# Fitting a minibinder to a secreted Streptomyces protein

How does a small helical protein grip a surface made largely of loops, where aromatic rings lie beside acidic side chains? Rings offer broad faces for nonpolar packing, while carboxylates need water or a polar partner. That is the problem posed by this site on a secreted protein from Streptomyces.

Target sequence: MRKRIGLLAAAGALALVGATAPTAAADGHGKGYYGVWASNVNVREVYPDACWNYPSPTNCPGILGQVSAPTQVFVRCQFAGQPVGGNPYWVVVEVPGWTHYGVMASYYIDNRTNWIDGVPTECVWAGG

Starting binder, 75 residues: NKEKEIRLKVKKILFRIKAADGVSEEAKLKFIKMLAKIGKNEKYKKIIIELIEKFKEEDKKLAEKVLKIFLKLTQ

The predicted pose of the binder on its target:
């Protein structure tokens, strides 16, 4: 299932009088495990300044490894970067069995909307 | 409020330290130095120590190393 930027499709069988735009419905269940729908998706080093400030393949050149369907990844946070597949968001993930956090294009996360509902924009450590 | 902003900034830096740990010692040290610069202000130094102590809940060994280096840099 591919994520879409911006608009949601109209809902309902009644496309009659006074057509209304569908209410935007974000998909997601907060921080947690999500599927990856593609193969050999790069998971990149996120700590460099350029990557941290605006993720992209250019700004995040270090590759920690790859993930493929049906792998589940733990999504911690999301923020804007270079659009991939029309999805402007990137996610910081924890991959089972890996020891490092990485960043990947949200486009490859199996979620119906580009924005993942309940996933914070701030990548912070617990505490406070 | 300034204290809330500093707490958020420190939490983000601690996250980046964890992200660099085991990948780049140079980057990890750079981020610890960023904490130390903030921690030259004594009020913020106390906040940073508090947050590093909480960081032990996620990674005790890393947090202990970070605390040791931070205290040395802010003497």
């Amino acid at each position: 299932m591919r994520k879409r930027i911006g608009l949601l499709a109209a809902a309902g069988a009644l496309a009659l009088v006074g057509a209304t735009a569908p209410t935007a419905a974000a998909d997601g269940h907060g921080k947690g495990y999500y599927g990856v729908w593609a193969s050999n998706v790069n998971v990149r080093e996120v700590y460099p300044d350029a990557c941290w400030n605006y993720p992209s393949p250019t700004n995040c050149p270090g590759i920690l490894g790859q993930v493929s369907a049906p792998t589940q990844v733990f999504v911690r946070c999301q923020f804007a970067g270079q659009p991939v597949g029309g999805n402007p968001y990137w996610v910081v993930v924890e991959v089972p069995g890996w020891t490092h956090y990485g960043v990947m294009a949200s486009y490859y996360i199996d979620n119906r909307t580009n924005w993942i509902d309940g996933v914070p924009t701030e990548c912070v450590w617990a505490g406070g | 409020n300034k204290e809330k902003e500093i707490r958020l900034k420190v939490k983000k830096i601690l996250f980046r330290i964890k992200a660099a740990d085991g990948v780049s010692e140079e980057a990890k040290l750079k981020f610890i130095k960023m904490l130390a610069k903030i921690g030259k202000n004594e009020k913020y130094k106390k906040i940073i120590i508090e947050l590093i102590e909480k960081f032990k809940e996620e990674d005790k060994k890393l947090a202990e190393k970070v605390l040791k280096i931070f205290l040395k840099l802010t003497q």

All structures here are modelled, and every effect on binding is a computed judgment of the modelled interface, never a measurement. Each step mutates the binder and compares the result with the best design so far.

## Step 1: Lys54→Glu and Glu58→Val

Q: What follows from Lys54→Glu and Glu58→Val in the third helix?

A: The variant is predicted to bind more tightly, and both mutations carry forward. Lys54 only grazes target Gly127, and Glu54 has no lasting contact. Val58 lies against target Trp125, as the glutamate did, but a nonpolar side chain plausibly suits that ring better. Binder Phe15 also gains a backbone hydrogen bond to target Tyr101.

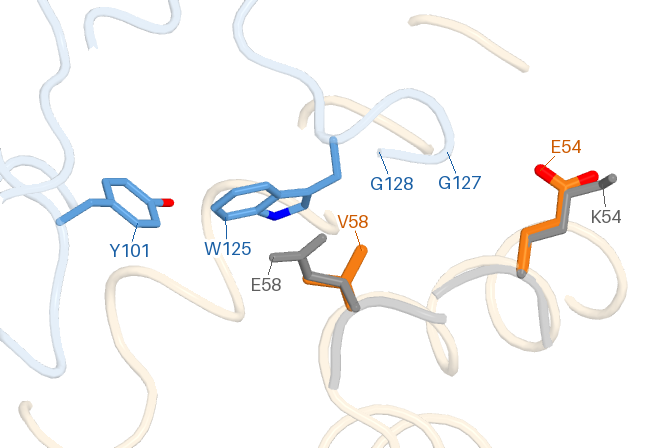
Glu58→Val and Lys54→Glu near target Tyr101, Trp125 and Gly127, with old side chains gray, new ones orange and target residues blue. These views use one predicted model apiece and draw its polar contacts as dashes; a bond that most other predictions lack is treated as absent in the text.

## Step 2: Lys12→Gln and Val58→Glu

Q: How does Lys12→Gln, in the first helix, fare with Val58→Glu?

A: The pair is expected to hurt badly and is dropped. Gln12 trades lysine's salt bridge with target Glu122 for packing on target Trp52. Glu58 forms a hydrogen bond to target Tyr101, but binder Phe15 loses its own to that residue, and binder Lys18 leaves target Trp125. A new hydrogen bond need not mean a net gain.

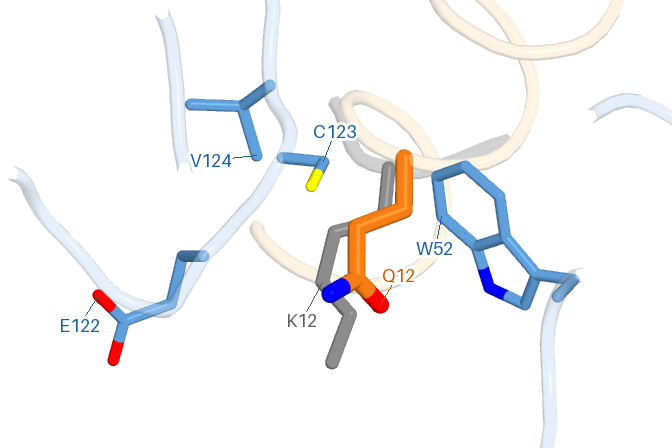
Lys12→Gln beside target Trp52, Glu122, Cys123 and Val124.

## Step 3: Lys12→Gln, Glu57→Asp and Val58→Glu

Q: What if Glu57→Asp, in the third helix, joins Lys12→Gln and Val58→Glu?

A: A weaker binder is expected, so the best design so far stands. Gln12 merely brushes the target, without the salt bridge, and Glu58 again bonds to target Tyr101 while binder Phe15 and Lys18 lose contacts. Position 57 has no steady partner either way, leaving it unclear why the setback is smaller than in step 2.

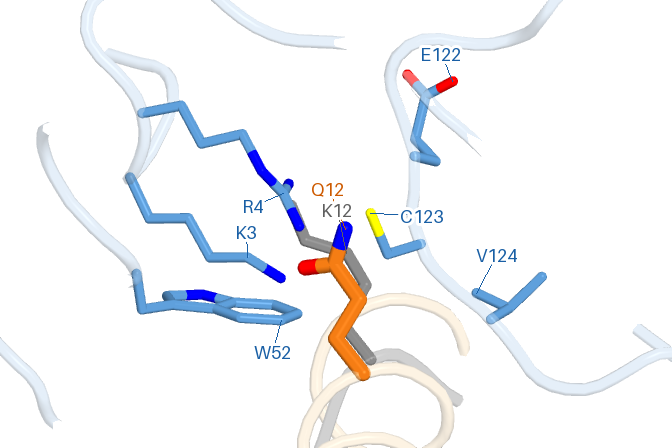
Lys12→Gln with target Trp52, Glu122 and Val124 among the residues drawn.

## Step 4: Leu8→Met, Ala20→Arg and Val23→Gln

Q: What do Leu8→Met and Ala20→Arg in the first helix do with Val23→Gln in the following loop?

A: Predicted binding is far weaker, and the set is discarded. The model finds no reliable placement for this binder. Leu8 had rested on target Glu122, and Ala20 and Val23 on target Tyr47. Longer polar side chains may fit poorly around that ring, though no single mutation can be blamed.

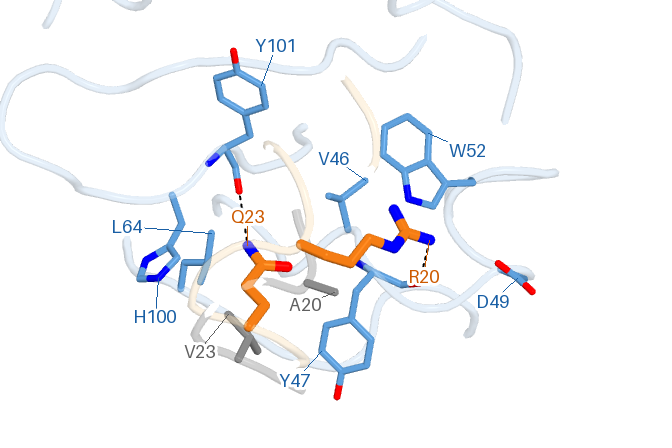
Val23→Gln and Ala20→Arg near target Tyr47, Asp49 and His100.

## Step 5: Arg16→Val and Gly22→Thr

Q: What comes of Arg16→Val in the first helix and Gly22→Thr in the loop?

A: They are expected to hurt greatly and are not kept. How the variant would dock is uncertain. Arg16 forms a salt bridge with target Asp49, donates a hydrogen bond to the backbone of target Tyr47 and lies against target Trp52. Valine lacks both the charge and the reach. Gly22 has no steady contact, but threonine could restrict the loop's shape.

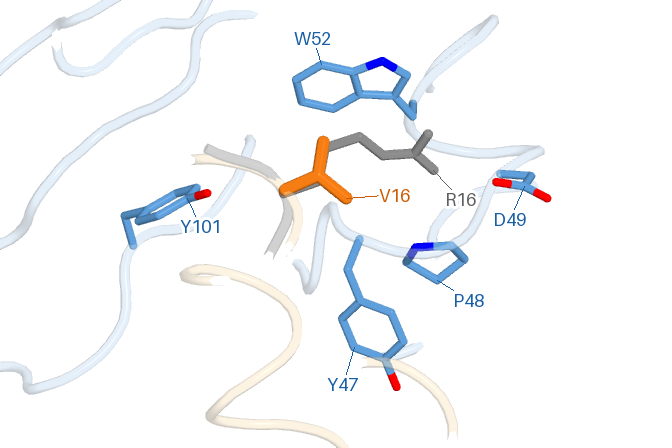
Arg16→Val near target Tyr47, Asp49 and Trp52, with the variant laid onto the earlier design's pose.

## Step 6: Phe55→Ile and Val58→Ile

Q: How does the third helix respond to Phe55→Ile and Val58→Ile?

A: This design is predicted to bind more weakly and is set aside. Both isoleucines touch target Trp125, and Ile58 also reaches target Ala126. However, binder Phe15 loses its packing on target Arg76 and its backbone bond to target Tyr101. Shape seems to matter here as well as nonpolar character.

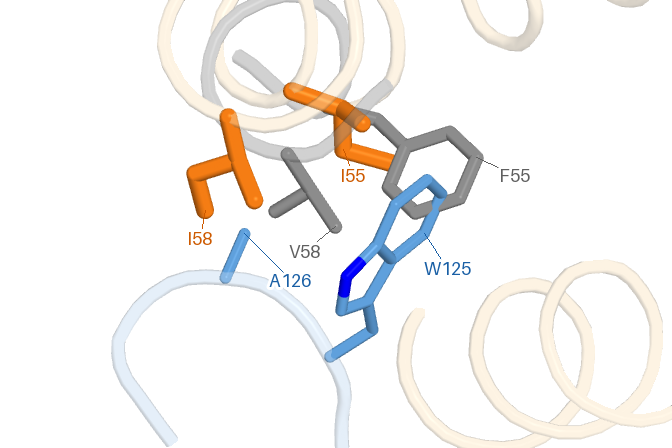
Val58→Ile and Phe55→Ile beside target Trp125 and Ala126.

## Step 7: Lys18→Met and Phe55→Ala

Q: What happens with Lys18→Met in the first helix and Phe55→Ala in the third?

A: The result is expected to be a much weaker binder, and it goes no further. Lys18 spans target Tyr101 and Trp125, whereas methionine meets only the tryptophan. Ala55 still touches Trp125 but offers far less surface than a phenyl ring. Binder Ala19 and Ala20 also slip off target Tyr47, suggesting a wider loosening.

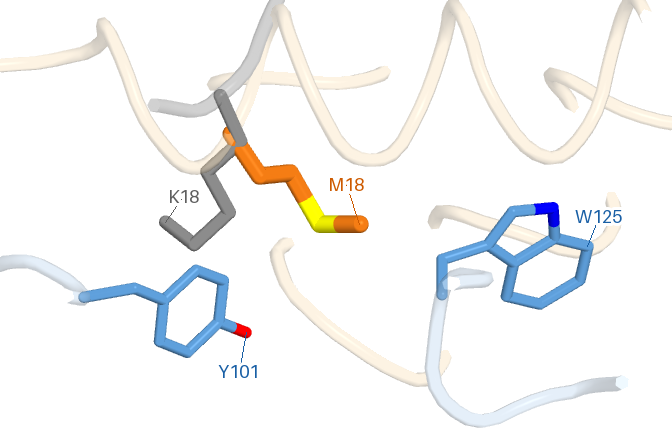
Lys18→Met beside target Tyr101 and Trp125.

## Step 8: Phe15→Leu and Arg16→Tyr

Q: What is the effect of Phe15→Leu and Arg16→Tyr, neighbours in the first helix?

A: Predicted binding falls sharply, with no trustworthy arrangement of the complex, and neither mutation stays. Phe15 sits among target Trp52, Arg76, Val92, Tyr101, Cys123, Val124 and Trp125, a space that the smaller leucine may fill poorly. Tyrosine cannot reproduce Arg16's salt bridge with target Asp49. Either loss could be responsible.

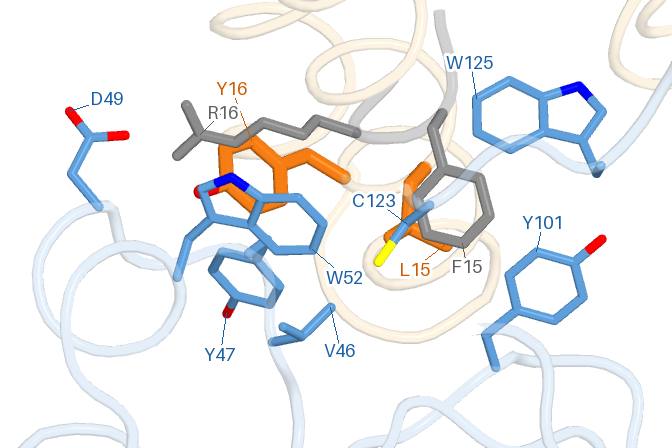
Phe15→Leu and Arg16→Tyr among target Tyr47, Asp49, Trp52 and Tyr101.

## Step 9: Asp21→Asn and Ser24→Asn

Q: What do Asp21→Asn and Ser24→Asn do in the loop after the first helix?

A: They are expected to help, and this becomes the best design so far. Asp21 hardly meets target His100, while Asn21 bonds to it through the backbone. Asn24 keeps serine's packing on target Tyr47, and binder Val23 gains contact with target Glu45. Shedding a negative charge near this acidic surface may contribute.

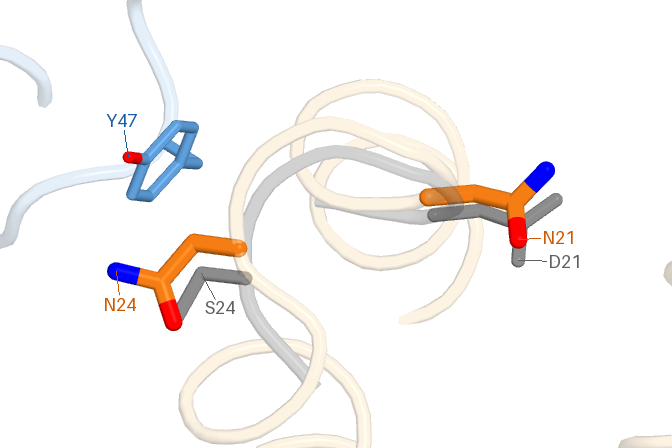
Ser24→Asn and Asp21→Asn, with target Tyr47 drawn.

## Step 10: Val58→Glu and Thr74→Val

Q: How does Val58→Glu fare alongside Thr74→Val in the fourth helix?

A: Weaker binding is predicted, and the pair is left behind. Position 74 has no stable target contact before or after. Glu58 bonds to target Tyr101, while binder Phe15 loses its bond there and, like binder Lys18, parts from target Trp125. The glutamate is the likelier cause.

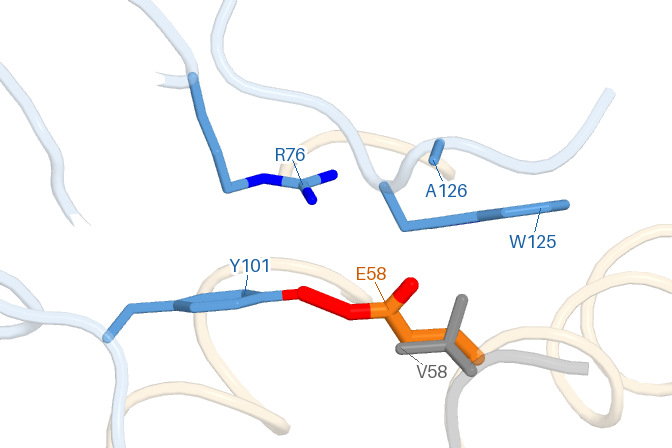
Val58→Glu near target Arg76, Tyr101, Trp125 and Ala126.

## Step 11: Glu57→Asp and Val58→Glu

Q: And what of the adjacent pair Glu57→Asp and Val58→Glu?

A: It is expected to hurt, so Glu57 and Val58 remain. Asp57 finds no steady partner. Glu58 lies on target Trp125, this time without the hydrogen bond, and binder Leu14 takes over from Lys18 against that ring. Glu58 accompanies a decline with varied companions, which suggests that a carboxylate is poorly suited here.

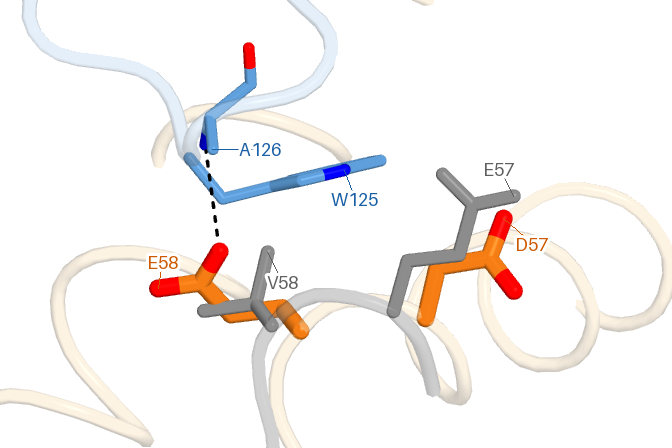
Val58→Glu and Glu57→Asp near target Trp125 and Ala126.

## Step 12: Lys4→Glu, Lys12→Gln and Ala19→Val

Q: What results from Lys4→Glu, Lys12→Gln and Ala19→Val along the first helix?

A: A stronger binder is expected, and all three carry forward. Position 4 stays clear of the target, and Gln12 rests on target Glu122, as Lys12 does by this stage. Val19 keeps target Tyr101 and exchanges target Tyr47 for Val46, perhaps a snugger nonpolar fit. The gain comes despite lost backbone bonds from binder Phe15 and Asn21, so neither appears essential. Gln12 is evidently tolerable here, though no mutation earns sole credit.

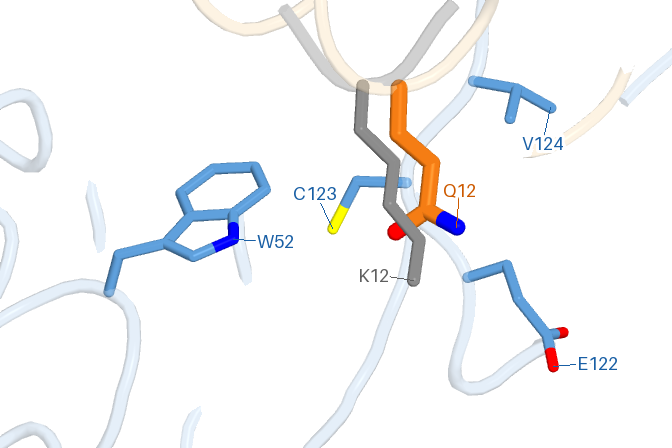
Lys12→Gln near target Trp52, Glu122, Cys123 and Val124.

## Step 13: Leu8→Phe and Ala27→Leu

Q: What follows from Leu8→Phe in the first helix and Ala27→Leu in the second?

A: The design is predicted to bind far more weakly and is abandoned. Phe8 adds target Val124 to its contact with Glu122, and Leu27 stays on target Tyr47. But binder Gln12 leaves Glu122, and binder Asn24 loses a hydrogen bond to Tyr47 that is present in the best design so far. The extra bulk may displace these neighbours.

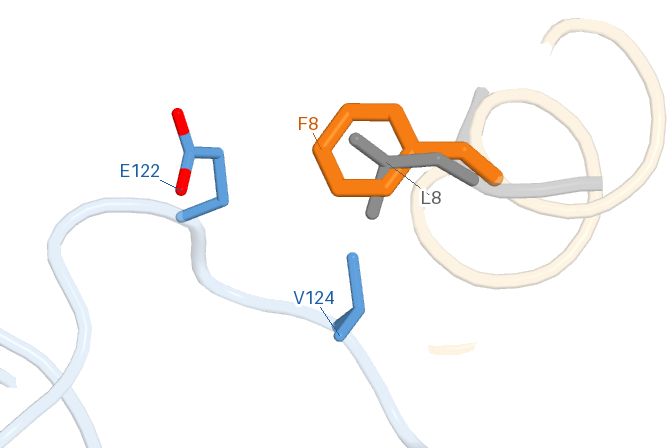
Leu8→Phe beside target Glu122 and Val124.

## Step 14: Lys11→Ile and Arg16→Val

Q: How does the first helix fare with Lys11→Ile and Arg16→Val?

A: A much weaker binder is expected, with no dependable docking, and both are dropped. Lys11 had lain against target Val124, a contact isoleucine might in principle supply. Val16 cannot supply arginine's polar links to target Asp49 and Tyr47, making it the more obvious suspect.

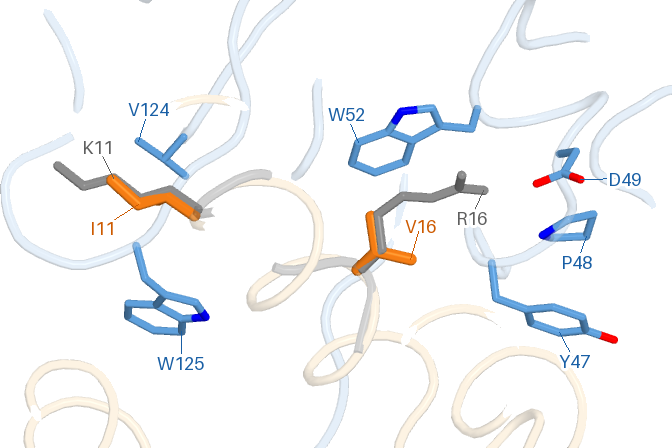
Arg16→Val and Lys11→Ile near target Asp49, Trp52 and Val124, with the variant placed on the earlier design's pose.

## Step 15: Arg16→Asn and Val58→Arg

Q: What if Arg16→Asn is combined with Val58→Arg?

A: The combination is expected to hurt severely and is not adopted. The model cannot settle on a bound position. Asparagine can form hydrogen bonds, but it is short and neutral, a poor substitute opposite target Asp49. Arg58 meanwhile replaces a compact contact on target Trp125 with a long, charged chain.

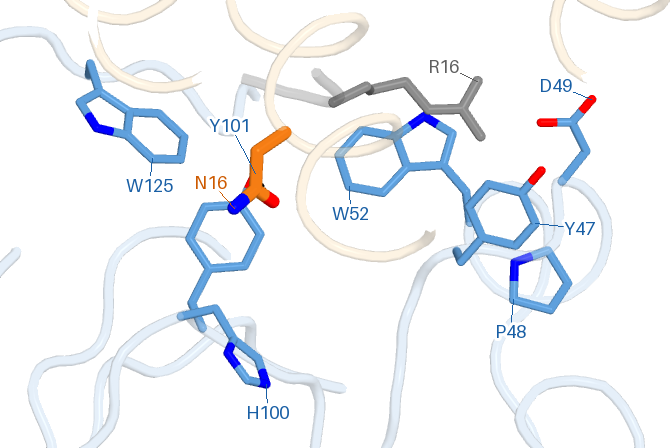
Arg16→Asn near target Tyr47, Asp49 and Trp52.

## Step 16: Lys11→Trp and Asn24→Val

Q: What comes of Lys11→Trp in the first helix and Asn24→Val in the loop?

A: Far weaker binding is predicted, so the best design so far is unchanged. The variant's position on the target is unresolved. Valine has no side-chain group to replace Asn24's hydrogen bond with target Tyr47, and a rigid tryptophan may not fit where flexible Lys11 meets target Val124.

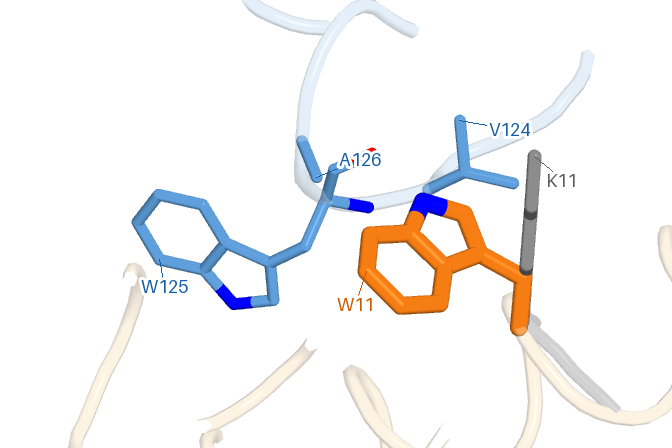
Lys11→Trp near target Val124, Trp125 and Ala126, with the variant overlaid on the earlier design's pose.

## Step 17: Gln12→Leu and Phe31→Trp

Q: What do Gln12→Leu in the first helix and Phe31→Trp in the second do?

A: They are expected to hurt considerably and are discarded. Leu12 keeps target Glu122 and adds Val124. Phe31 skims target Tyr47 and Asp49, and Trp31 skims only Asp49. The likely cost lies elsewhere: binder Arg16, though unmutated, loses both its salt bridge to Asp49 and its hydrogen bond to the Tyr47 backbone.

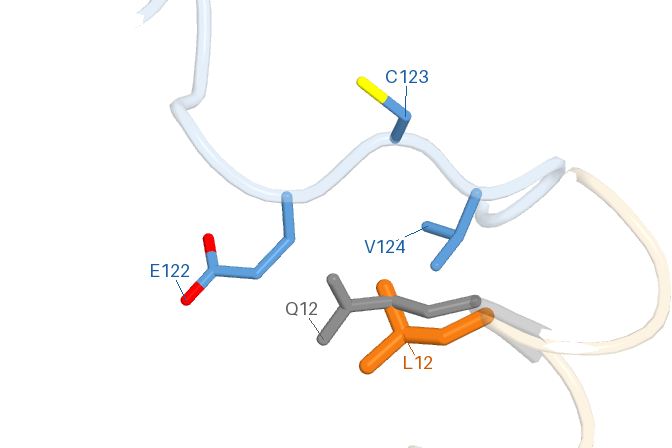
Gln12→Leu beside target Glu122, Cys123 and Val124.

## Step 18: Leu8→Phe, Val19→Ala and Ala20→Ser

Q: How do Leu8→Phe, Val19→Ala and Ala20→Ser act together in the first helix?

A: The variant is predicted to bind much more weakly, has no convincing docked structure and is not retained. Ala19 gives up the methyl groups that valine presents to target Val46 and Tyr101. Phe8 adds bulk by target Glu122, and Ser20 adds a hydroxyl where alanine scarcely reaches target Tyr47. Their shares cannot be separated.

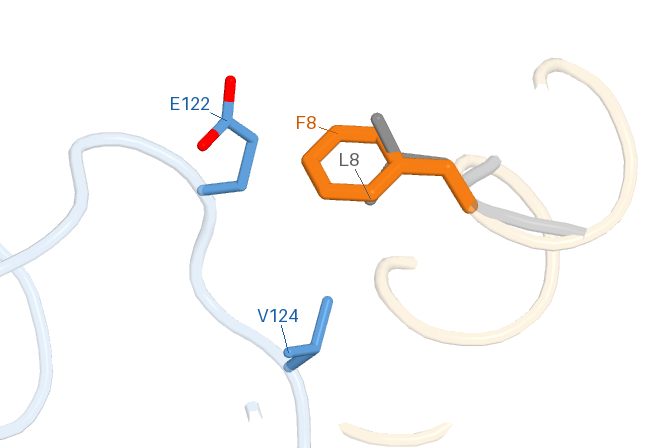
Leu8→Phe near target Glu122 and Val124, with the variant set onto the earlier design's pose.

## Step 19: Val23→Lys and Val58→Phe

Q: What happens with Val23→Lys in the loop and Val58→Phe in the third helix?

A: This is expected to be a far weaker binder, and it is dropped. Lys23 keeps valine's contacts with target Glu45, Tyr47 and His100 and adds a salt bridge to Glu45. Phe58 reaches target Tyr101 as well as Trp125. Yet binder Asn24 loses its hydrogen bond to Tyr47 and binder Ala27 lifts off that ring, so the larger side chains may disturb the fit.

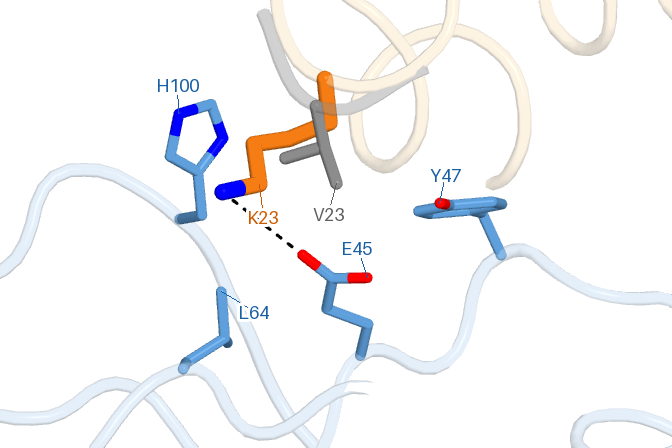
Val23→Lys near target Glu45, Tyr47, Leu64 and His100.

## The resulting design

The best design overall comes from step 12. It carries Lys4→Glu, Lys12→Gln, Ala19→Val, Asp21→Asn, Ser24→Asn, Lys54→Glu and Glu58→Val. It is predicted to bind far more tightly than the starting binder, and its interface is modelled with confidence.

Final sequence: NKEEEIRLKVKQILFRIKVANGVNEEAKLKFIKMLAKIGKNEKYKKIIIELIEEFKEVDKKLAEKVLKIFLKLTQ

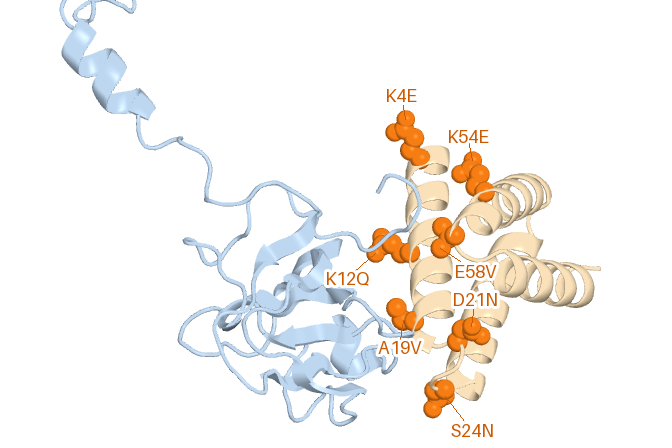
The whole final complex, with the target pale blue, the binder pale orange and side chains that differ from the start as orange spheres.

## What this target wants

Because mutations came in groups, these preferences are inferences. The predictions favor a first helix built around Phe15 and Arg16. The phenyl ring sits among target Trp52, Arg76, Val92, Tyr101, Cys123 and Val124, while the long, positive arginine engages target Asp49 and the Tyr47 backbone. Binder Lys30 also pairs with Asp49.

Around this core, they favor modest side chains: Val19 against target Val46 and Tyr101, and Val23, Ala27 and hydrogen-bonding Asn24 around target Tyr47. Binder Lys18 lies along Tyr101, and Leu8, Lys11 and Gln12 cover target Glu122 and Val124. Target Trp125 is best served by aromatic Phe55 and compact, nonpolar Val58.

The predictions argue against replacing or dislodging Arg16, putting a charge at binder position 58, shrinking Phe55, and adding bulk at binder positions 8, 23 or 27. An extra contact is a poor bargain when it unsettles those already in place.